A binder for this site must satisfy a chemically mixed surface, where hydrophobic side chains lie among histidines, charged groups and the exposed backbone of several loops. Covering the nonpolar patches releases water, but each polar group buried along with them needs a new partner. The target is an AraC-type arabinose-binding/dimerisation domain-containing protein from Thermoactinomycetaceae, and the binder is a helical minibinder of 67 residues.

Target sequence: MTVVEIKQEITGEKGISRTQVLDFDQGVVVNLQVKAGKKIPRHHANCHVLVYVVSGEVWFGVSEQRFHLKTGSLLHMNPFEEHDIEAIQDSSLLVIKTGSQTGCNIRA

Starting binder sequence: QSPREFYEENRARVSGLSDATLRAEGKRYDAAANERLEHGPLADDDPTPWRDMEWADVFREELNRRR

The predicted pose of the binder on its target:
Amino acid sequence: MTVVEIKQEITGEKGISRTQVLDFDQGVVVNLQVKAGKKIPRHHANCHVLVYVVSGEVWFGVSEQRFHLKTGSLLHMNPFEEHDIEAIQDSSLLVIKTGSQTGCNIRA
Amino acid sequence: QSPREFYEENRARVSGLSDATLRAEGKRYDAAANERLEHGPLADDDPTPWRDMEWADVFREELNRRR
């Protein structure tokens, strides 16, 4: 059992900061910090991804759609869904990668 | 090449590696992505750290598949 504190503020001077805050057998949790105006180009993950906006505001593109996410927004992506991010404000995101790979359909 | 094709092809290439090697390679690619983001020059559209993260995920998912 592990407890971590997630920073709500952007503290680095670089435009993008990525810190792994938890690593466990079935997943990894990353704190991703993006300064206003910075863009993360289109990429994918091989697993399920949850993105929680700890603070800030972003345009989040997934496949053919764009979503306006802000503090408190939670987004889920299936494996292999390509996505990109553009920060409207300085933003701190919690990125949770979990689940099995190829054929990974989590059923209720 | 689609994301799924990228993953499937590269997972096959690493499938013969030991658990220890998969773990070490996954950590190495993840560290390379973080190093470039923290200390390297990075153009706004540079895909390199995100490509390294995609590789780290290939190694991690092969470990997960073996469980």
């Amino acid at each position: 059992m592990t407890v971590v504190e997630i920073k709500q503020e952007i503290t680095g001077e670089k435009g993008i900061s990525r810190t792994q805050v938890l690593d466990f057998d079935q997943g990894v949790v990353v704190n991703l910090q993006v300064k206003a105006g910075k863009k993360i180009p289109r990429h994918h993950a091989n697993c399920h991804v949850l993105v929680y906006v700890v603070s800030g505001e972003v345009w989040f593109g997934v496949s053919e759609q764009r979503f306006h996410l802000k503090t408190g927004s939670l987004l889920h992506m299936n494996p292999f869904e390509e996505h990109d991010i553009e920060a409207i404000q300085d933003s701190s995101l919690l990125v949770i990668k979990t689940g099995s790979q190829t054929g990974c359909n989590i059923r209720a | 090449q689609s994301p799924r094709e990228f993953y499937e092809e590269n997972r096959a290439r690493v499938s013969g590696l030991s658990d220890a090697t998969l773990r070490a390679e996954g950590k190495r690619y993840d560290a390379a992505a973080n190093e470039r983001l923290e200390h390297g020059p990075l153009a706004d559209d540079d895909p390199t750290p995100w490509r390294d993260m995609e590789w780290a995920d290939v190694f991690r998912e092969e470990l997960n598949r073996r469980r």

All structures and outcomes here are computed predictions, and none has been confirmed by experiment.

In the starting model, binder helix 1 lays Pro3, Arg4 and Tyr7 against target Phe80, while helix 2 gathers Asp30, Asn34 and Leu37 around target Arg18. Helix 3 runs along the target loop that contains His43 and His44. This design is the first lead, and each variant is made from and compared with the current lead.

The first variant carries Asp45Asn, in the binder loop between helices 2 and 3, and comes out level in the prediction. The aspartate only grazes target Pro41, and the asparagine only grazes target Lys39 and Pro41. Charge seems to matter little at so peripheral a position, and Asp45 is retained.

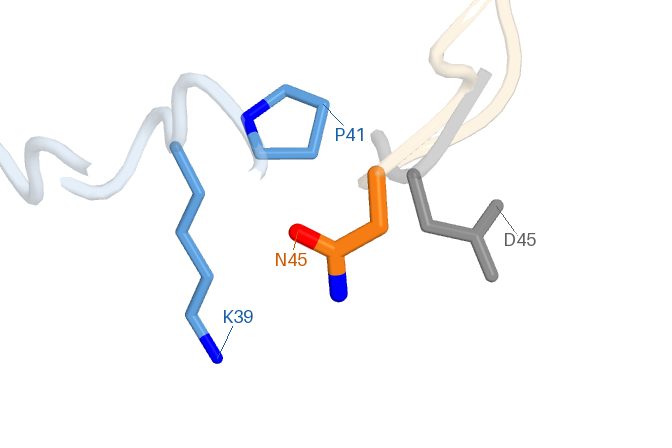
Binder mutation Asp45Asn, with the old side chain in gray, the new one in orange, and target Lys39 and Pro41 in blue. Each close-up shows one of several predicted models, with close polar atoms joined by dashes; the description keeps to bonds found in a majority of the models.

Asp57Ala, in helix 3, is predicted to impair binding. The aspartate forms a salt bridge with target Lys97, which a methyl group cannot do. Losing that pairing is a plausible cause, although the alanine variant cannot be placed reliably on the target, so its contacts are unknown. The current lead stands.

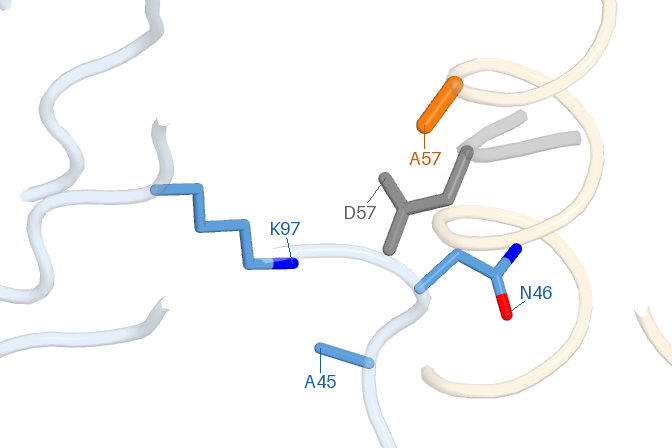
Binder mutation Asp57Ala, with target Ala45, Asn46 and Lys97.

Arg60Phe, one turn farther along helix 3, is strongly favored by the calculation. The arginine holds a positive charge close to that of target Lys97, whereas the phenylalanine rests against target Ile106. The gain probably reflects both relief of repulsion and a new hydrophobic contact.

The binder also shifts on the target. Its Phe6 now meets target His44, and its Tyr7 hydrogen bonds to the backbone and side chain of that histidine while leaving target Gln101. Binder Glu54 loses its bond to the His44 side chain, and binder Arg67 its salt bridge with target Asp25. This variant becomes the current lead.

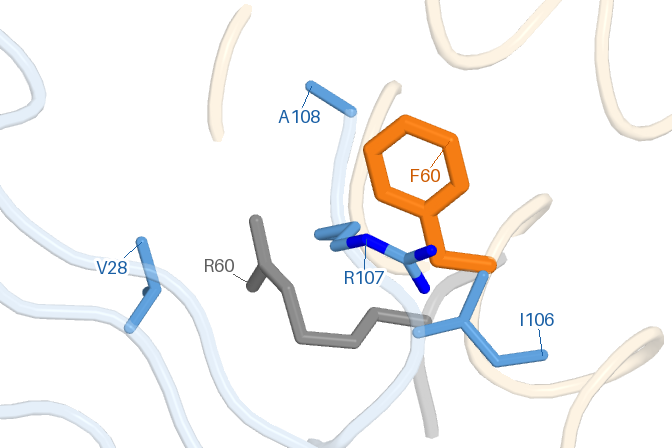
Binder mutation Arg60Phe, with target Val28, Ile106, Arg107 and Ala108.

At the next position in helix 3, Glu61Gly comes out ahead in the prediction. The glutamate hydrogen bonds to target Asn46 and lies against target Thr102, while glycine scarcely reaches Asn46. The benefit may therefore arise nearby: binder Asp57 gains backbone-mediated hydrogen bonds with Asn46, and binder Glu54 recovers its bond to the side chain of target His44 as binder Tyr7 withdraws from that residue. Removing a side chain can let its neighbors settle more favorably. Gly61 joins Phe60 in the current lead.

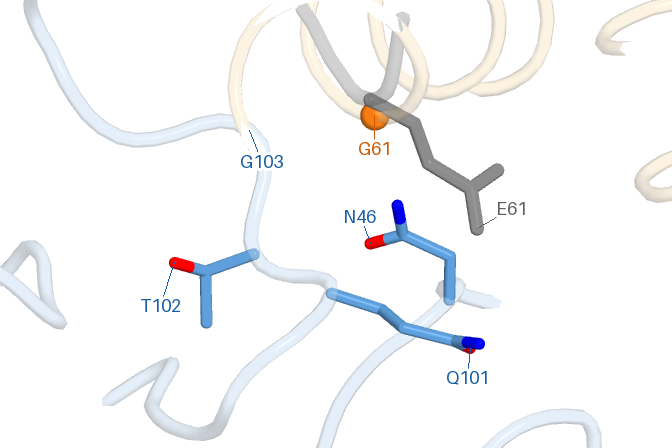
Binder mutation Glu61Gly, with target Asn46, Gln101, Thr102 and Gly103.

Tyr7Gly, in helix 1, is expected to leave affinity about the same. The tyrosine hydrogen bonds to target Asn46 and lies against both it and target Phe80, but glycine keeps only a glancing contact with Phe80. A new hydrogen bond from the backbone of binder Gly40 to target Lys14 may offset some of the loss. The current lead keeps Tyr7.

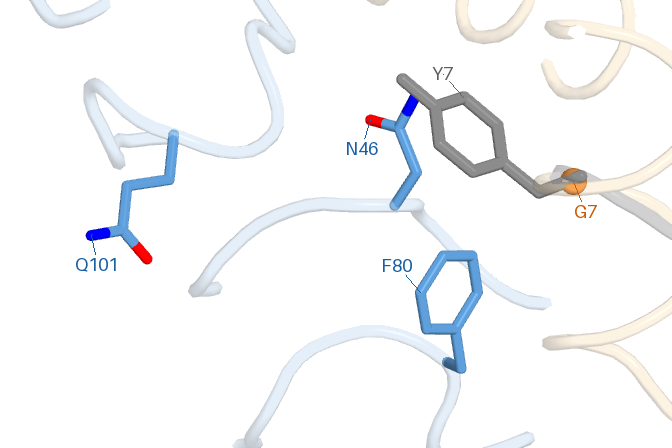
Binder mutation Tyr7Gly, with target Asn46, Phe80 and Gln101.

The calculation neither favors nor disfavors Leu63Phe, in helix 3. Neither side chain makes a lasting contact with the target, so the added hydrophobic surface apparently has nothing to cover. Leu63 stays.

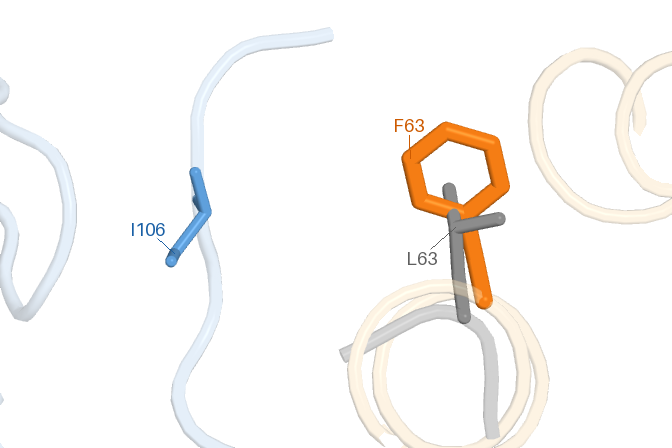
Binder mutation Leu63Phe, with target Ile106.

Glu38Leu, in helix 2, makes no appreciable difference to predicted binding. Glutamate and leucine each merely brush target Lys14, which suggests that there is no firm ion pair to lose and little packing to gain. The mutation is not carried forward.

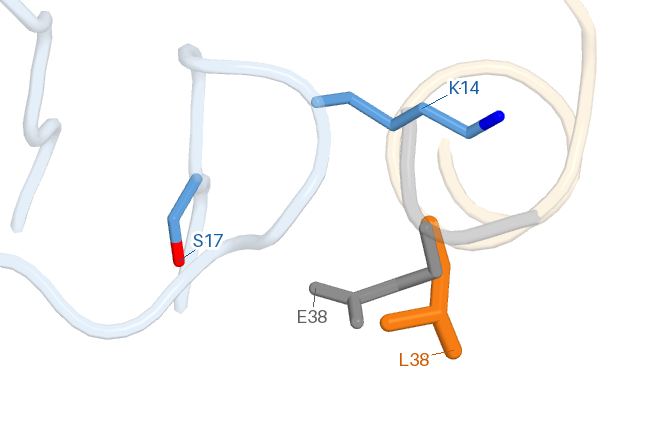
Binder mutation Glu38Leu, with target Lys14 and Ser17.

Glu54Asp, in helix 3, is expected to reduce affinity sharply. The glutamate lies along target His43 and His44 and hydrogen bonds to both the backbone and side chain of His44. Aspartate has the same charge but is one methylene shorter, and it hardly contacts His44. Binder Asp57 also loses its bond to the backbone of target Asn46 and its salt bridge with target Lys97. Charge without reach appears insufficient, and Glu54 is retained.

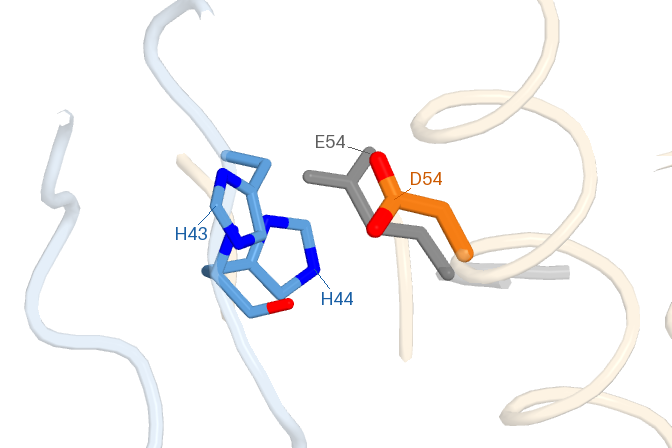
Binder mutation Glu54Asp, with target His43 and His44.

With Arg51Lys, also in helix 3, the prediction is essentially unchanged. Neither residue engages the target consistently in this comparison, and the exchange preserves a long, positively charged side chain. Arg51 remains in the current lead.

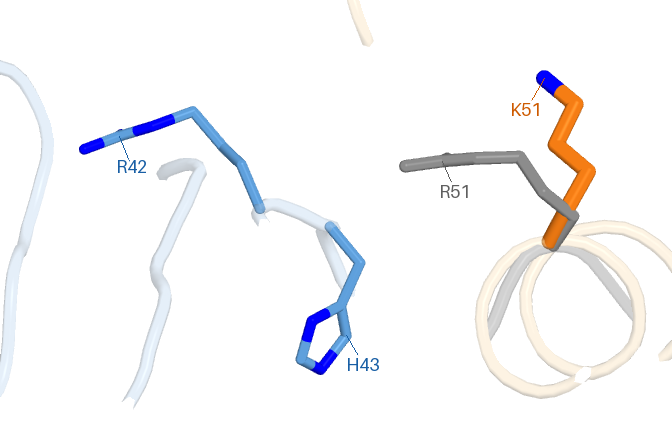
Binder mutation Arg51Lys, with target Arg42 and His43.

Tyr7Leu, in helix 1, comes out far behind in the prediction. Leucine still sits against target Phe80 but lacks the tyrosine's hydrogen bond and packing with target Asn46. That loss alone cannot be the explanation, because glycine gives up the same interactions without penalty. The contacts do not account for the difference, and Tyr7 stays.

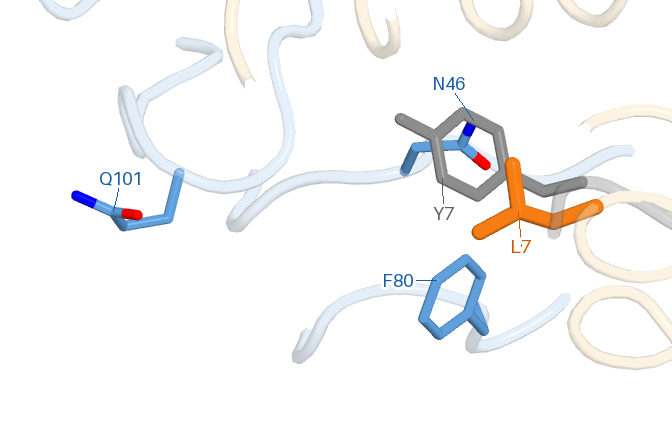
Binder mutation Tyr7Leu, with target Asn46, Phe80 and Gln101.

Phe6Trp, at the adjacent position in helix 1, is predicted to improve binding. In the current lead the phenylalanine only skims target His44, whereas tryptophan settles against it. The larger indole ring probably spans a gap that the phenyl ring leaves open. This variant, carrying Trp6, Phe60 and Gly61, becomes the current lead.

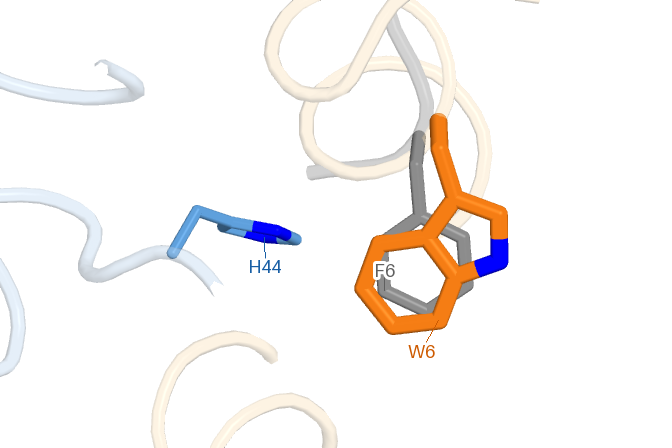
Binder mutation Phe6Trp, with target His44.

Asp30Asn, in helix 2, is about even with the current lead in the calculation. The aspartate's salt bridge with target Arg18 gives way to a faint contact with target Ile106, and binder Asn64 loses a hydrogen bond to the backbone of target Thr102. A salt bridge can contribute little overall when its attraction only repays the cost of desolvating the charges, which may be the case here. Asp30 is kept.

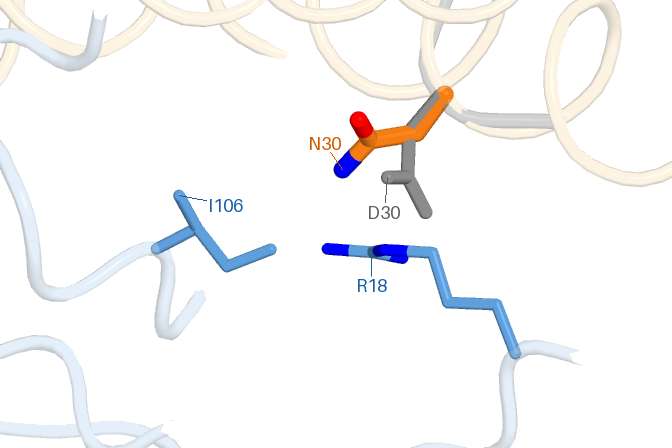
Binder mutation Asp30Asn, with target Arg18 and Ile106.

Glu54Asn, in helix 3, is strongly disfavored by the calculation. Asparagine preserves the packing and hydrogen bonds with target His44, but loses contact with target His43. Binder Arg51 and Asp57 also lose the bonds they make in the current lead to the backbone of target Arg42 and Asn46, respectively. Since aspartate and asparagine are both shorter than glutamate, a reasonable inference is that its length lets it engage His44 while the rest of the helix stays seated. The current lead is unchanged.

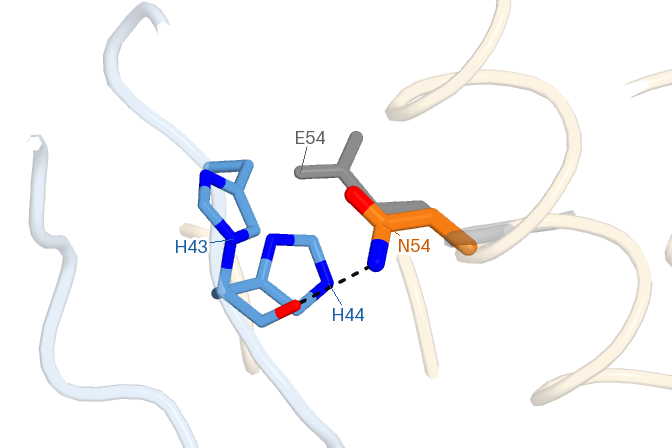
Binder mutation Glu54Asn, with target His43 and His44.

Asp57Ile, a turn along the same helix, is expected to reduce affinity. The aspartate now nestles against target Asn46 and shares backbone-mediated hydrogen bonds with it. Isoleucine contacts target Ala45 and Asn46 but makes none of those bonds. Together with the alanine result, this suggests that nonpolar groups cannot replace polar interactions here, and Asp57 stays.

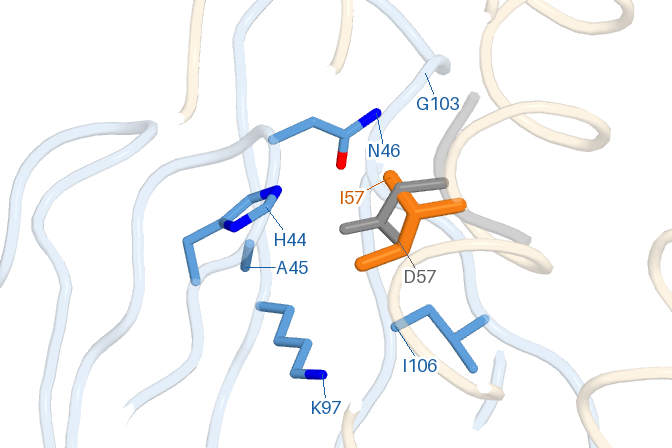
Binder mutation Asp57Ile, with target residues including Ala45, Asn46 and Lys97.

Arg4Gln, in helix 1, leaves predicted affinity much as it is. Both side chains lie against target Phe80, so this contact does not seem to depend on a positive charge. Arg4 is retained.

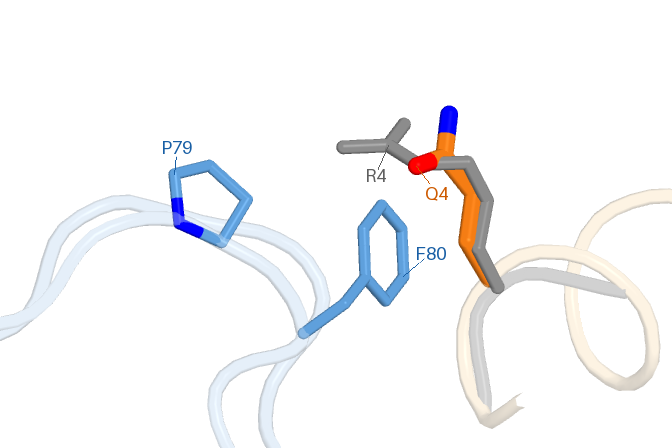
Binder mutation Arg4Gln, with target Pro79 and Phe80.

Trp50Arg, early in helix 3, is predicted to impair binding severely. The tryptophan fits against target Ile16, Ile40, Pro41 and His43. Arginine instead lies along target Arg42 and His43 and forms a salt bridge with target Glu82. Elsewhere, binder Glu38 gains a salt bridge with target Lys14, and binder Met53 moves from target Arg18 to His43, while binder Asp44 and Arg51 lose their links to target Lys38 and Arg42. The new ion pairs apparently cannot compensate for uncovering the hydrophobic patch, and Trp50 is kept.

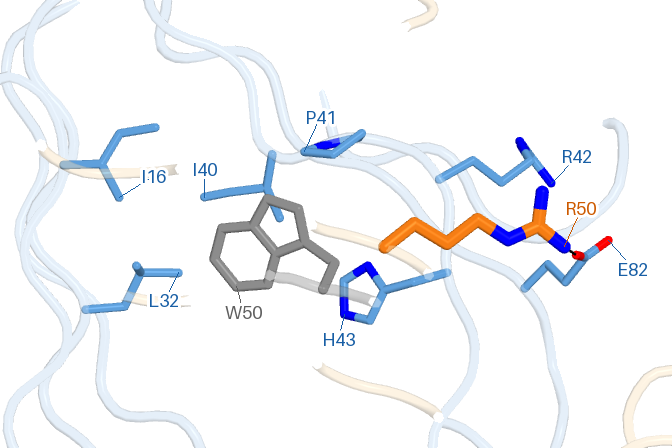
Binder mutation Trp50Arg, with target residues including Ile16, Ile40, Pro41, Arg42, His43 and Glu82.

The best design of the series combines Phe6Trp, Arg60Phe and Glu61Gly. It comes out far ahead of the starting design in the prediction, and its interface is modelled with confidence.

Final binder sequence: QSPREWYEENRARVSGLSDATLRAEGKRYDAAANERLEHGPLADDDPTPWRDMEWADVFFGELNRRR

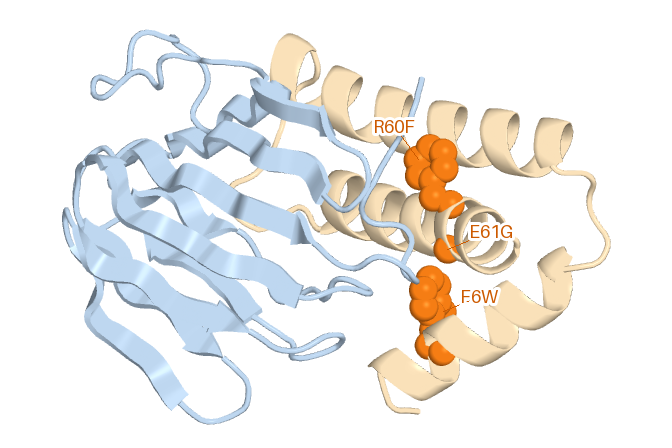
The final complex, with the target in pale blue, the binder in pale orange, and the changes at binder positions 6, 60 and 61 as orange spheres.

Against this target, the predictions favor an interface carried mainly by binder helix 3. They prefer a large aromatic side chain at position 50 for the patch around target Ile16 and Ile40, the reach of glutamate at 54 for target His43 and His44, and aspartate at 57 beside target Asn46. Phenylalanine at 60 suits target Ile106, and glycine is preferred to glutamate at 61. On helix 1, tryptophan at 6 adds cover for target His44, while position 7 accepts tyrosine or glycine.

The substitutions tried at binder positions 4, 30, 38, 45, 51 and 63 have little computed effect. The predictions argue against arginine at 50 or 60, a shortened side chain at 54, a nonpolar one at 57, and leucine at 7.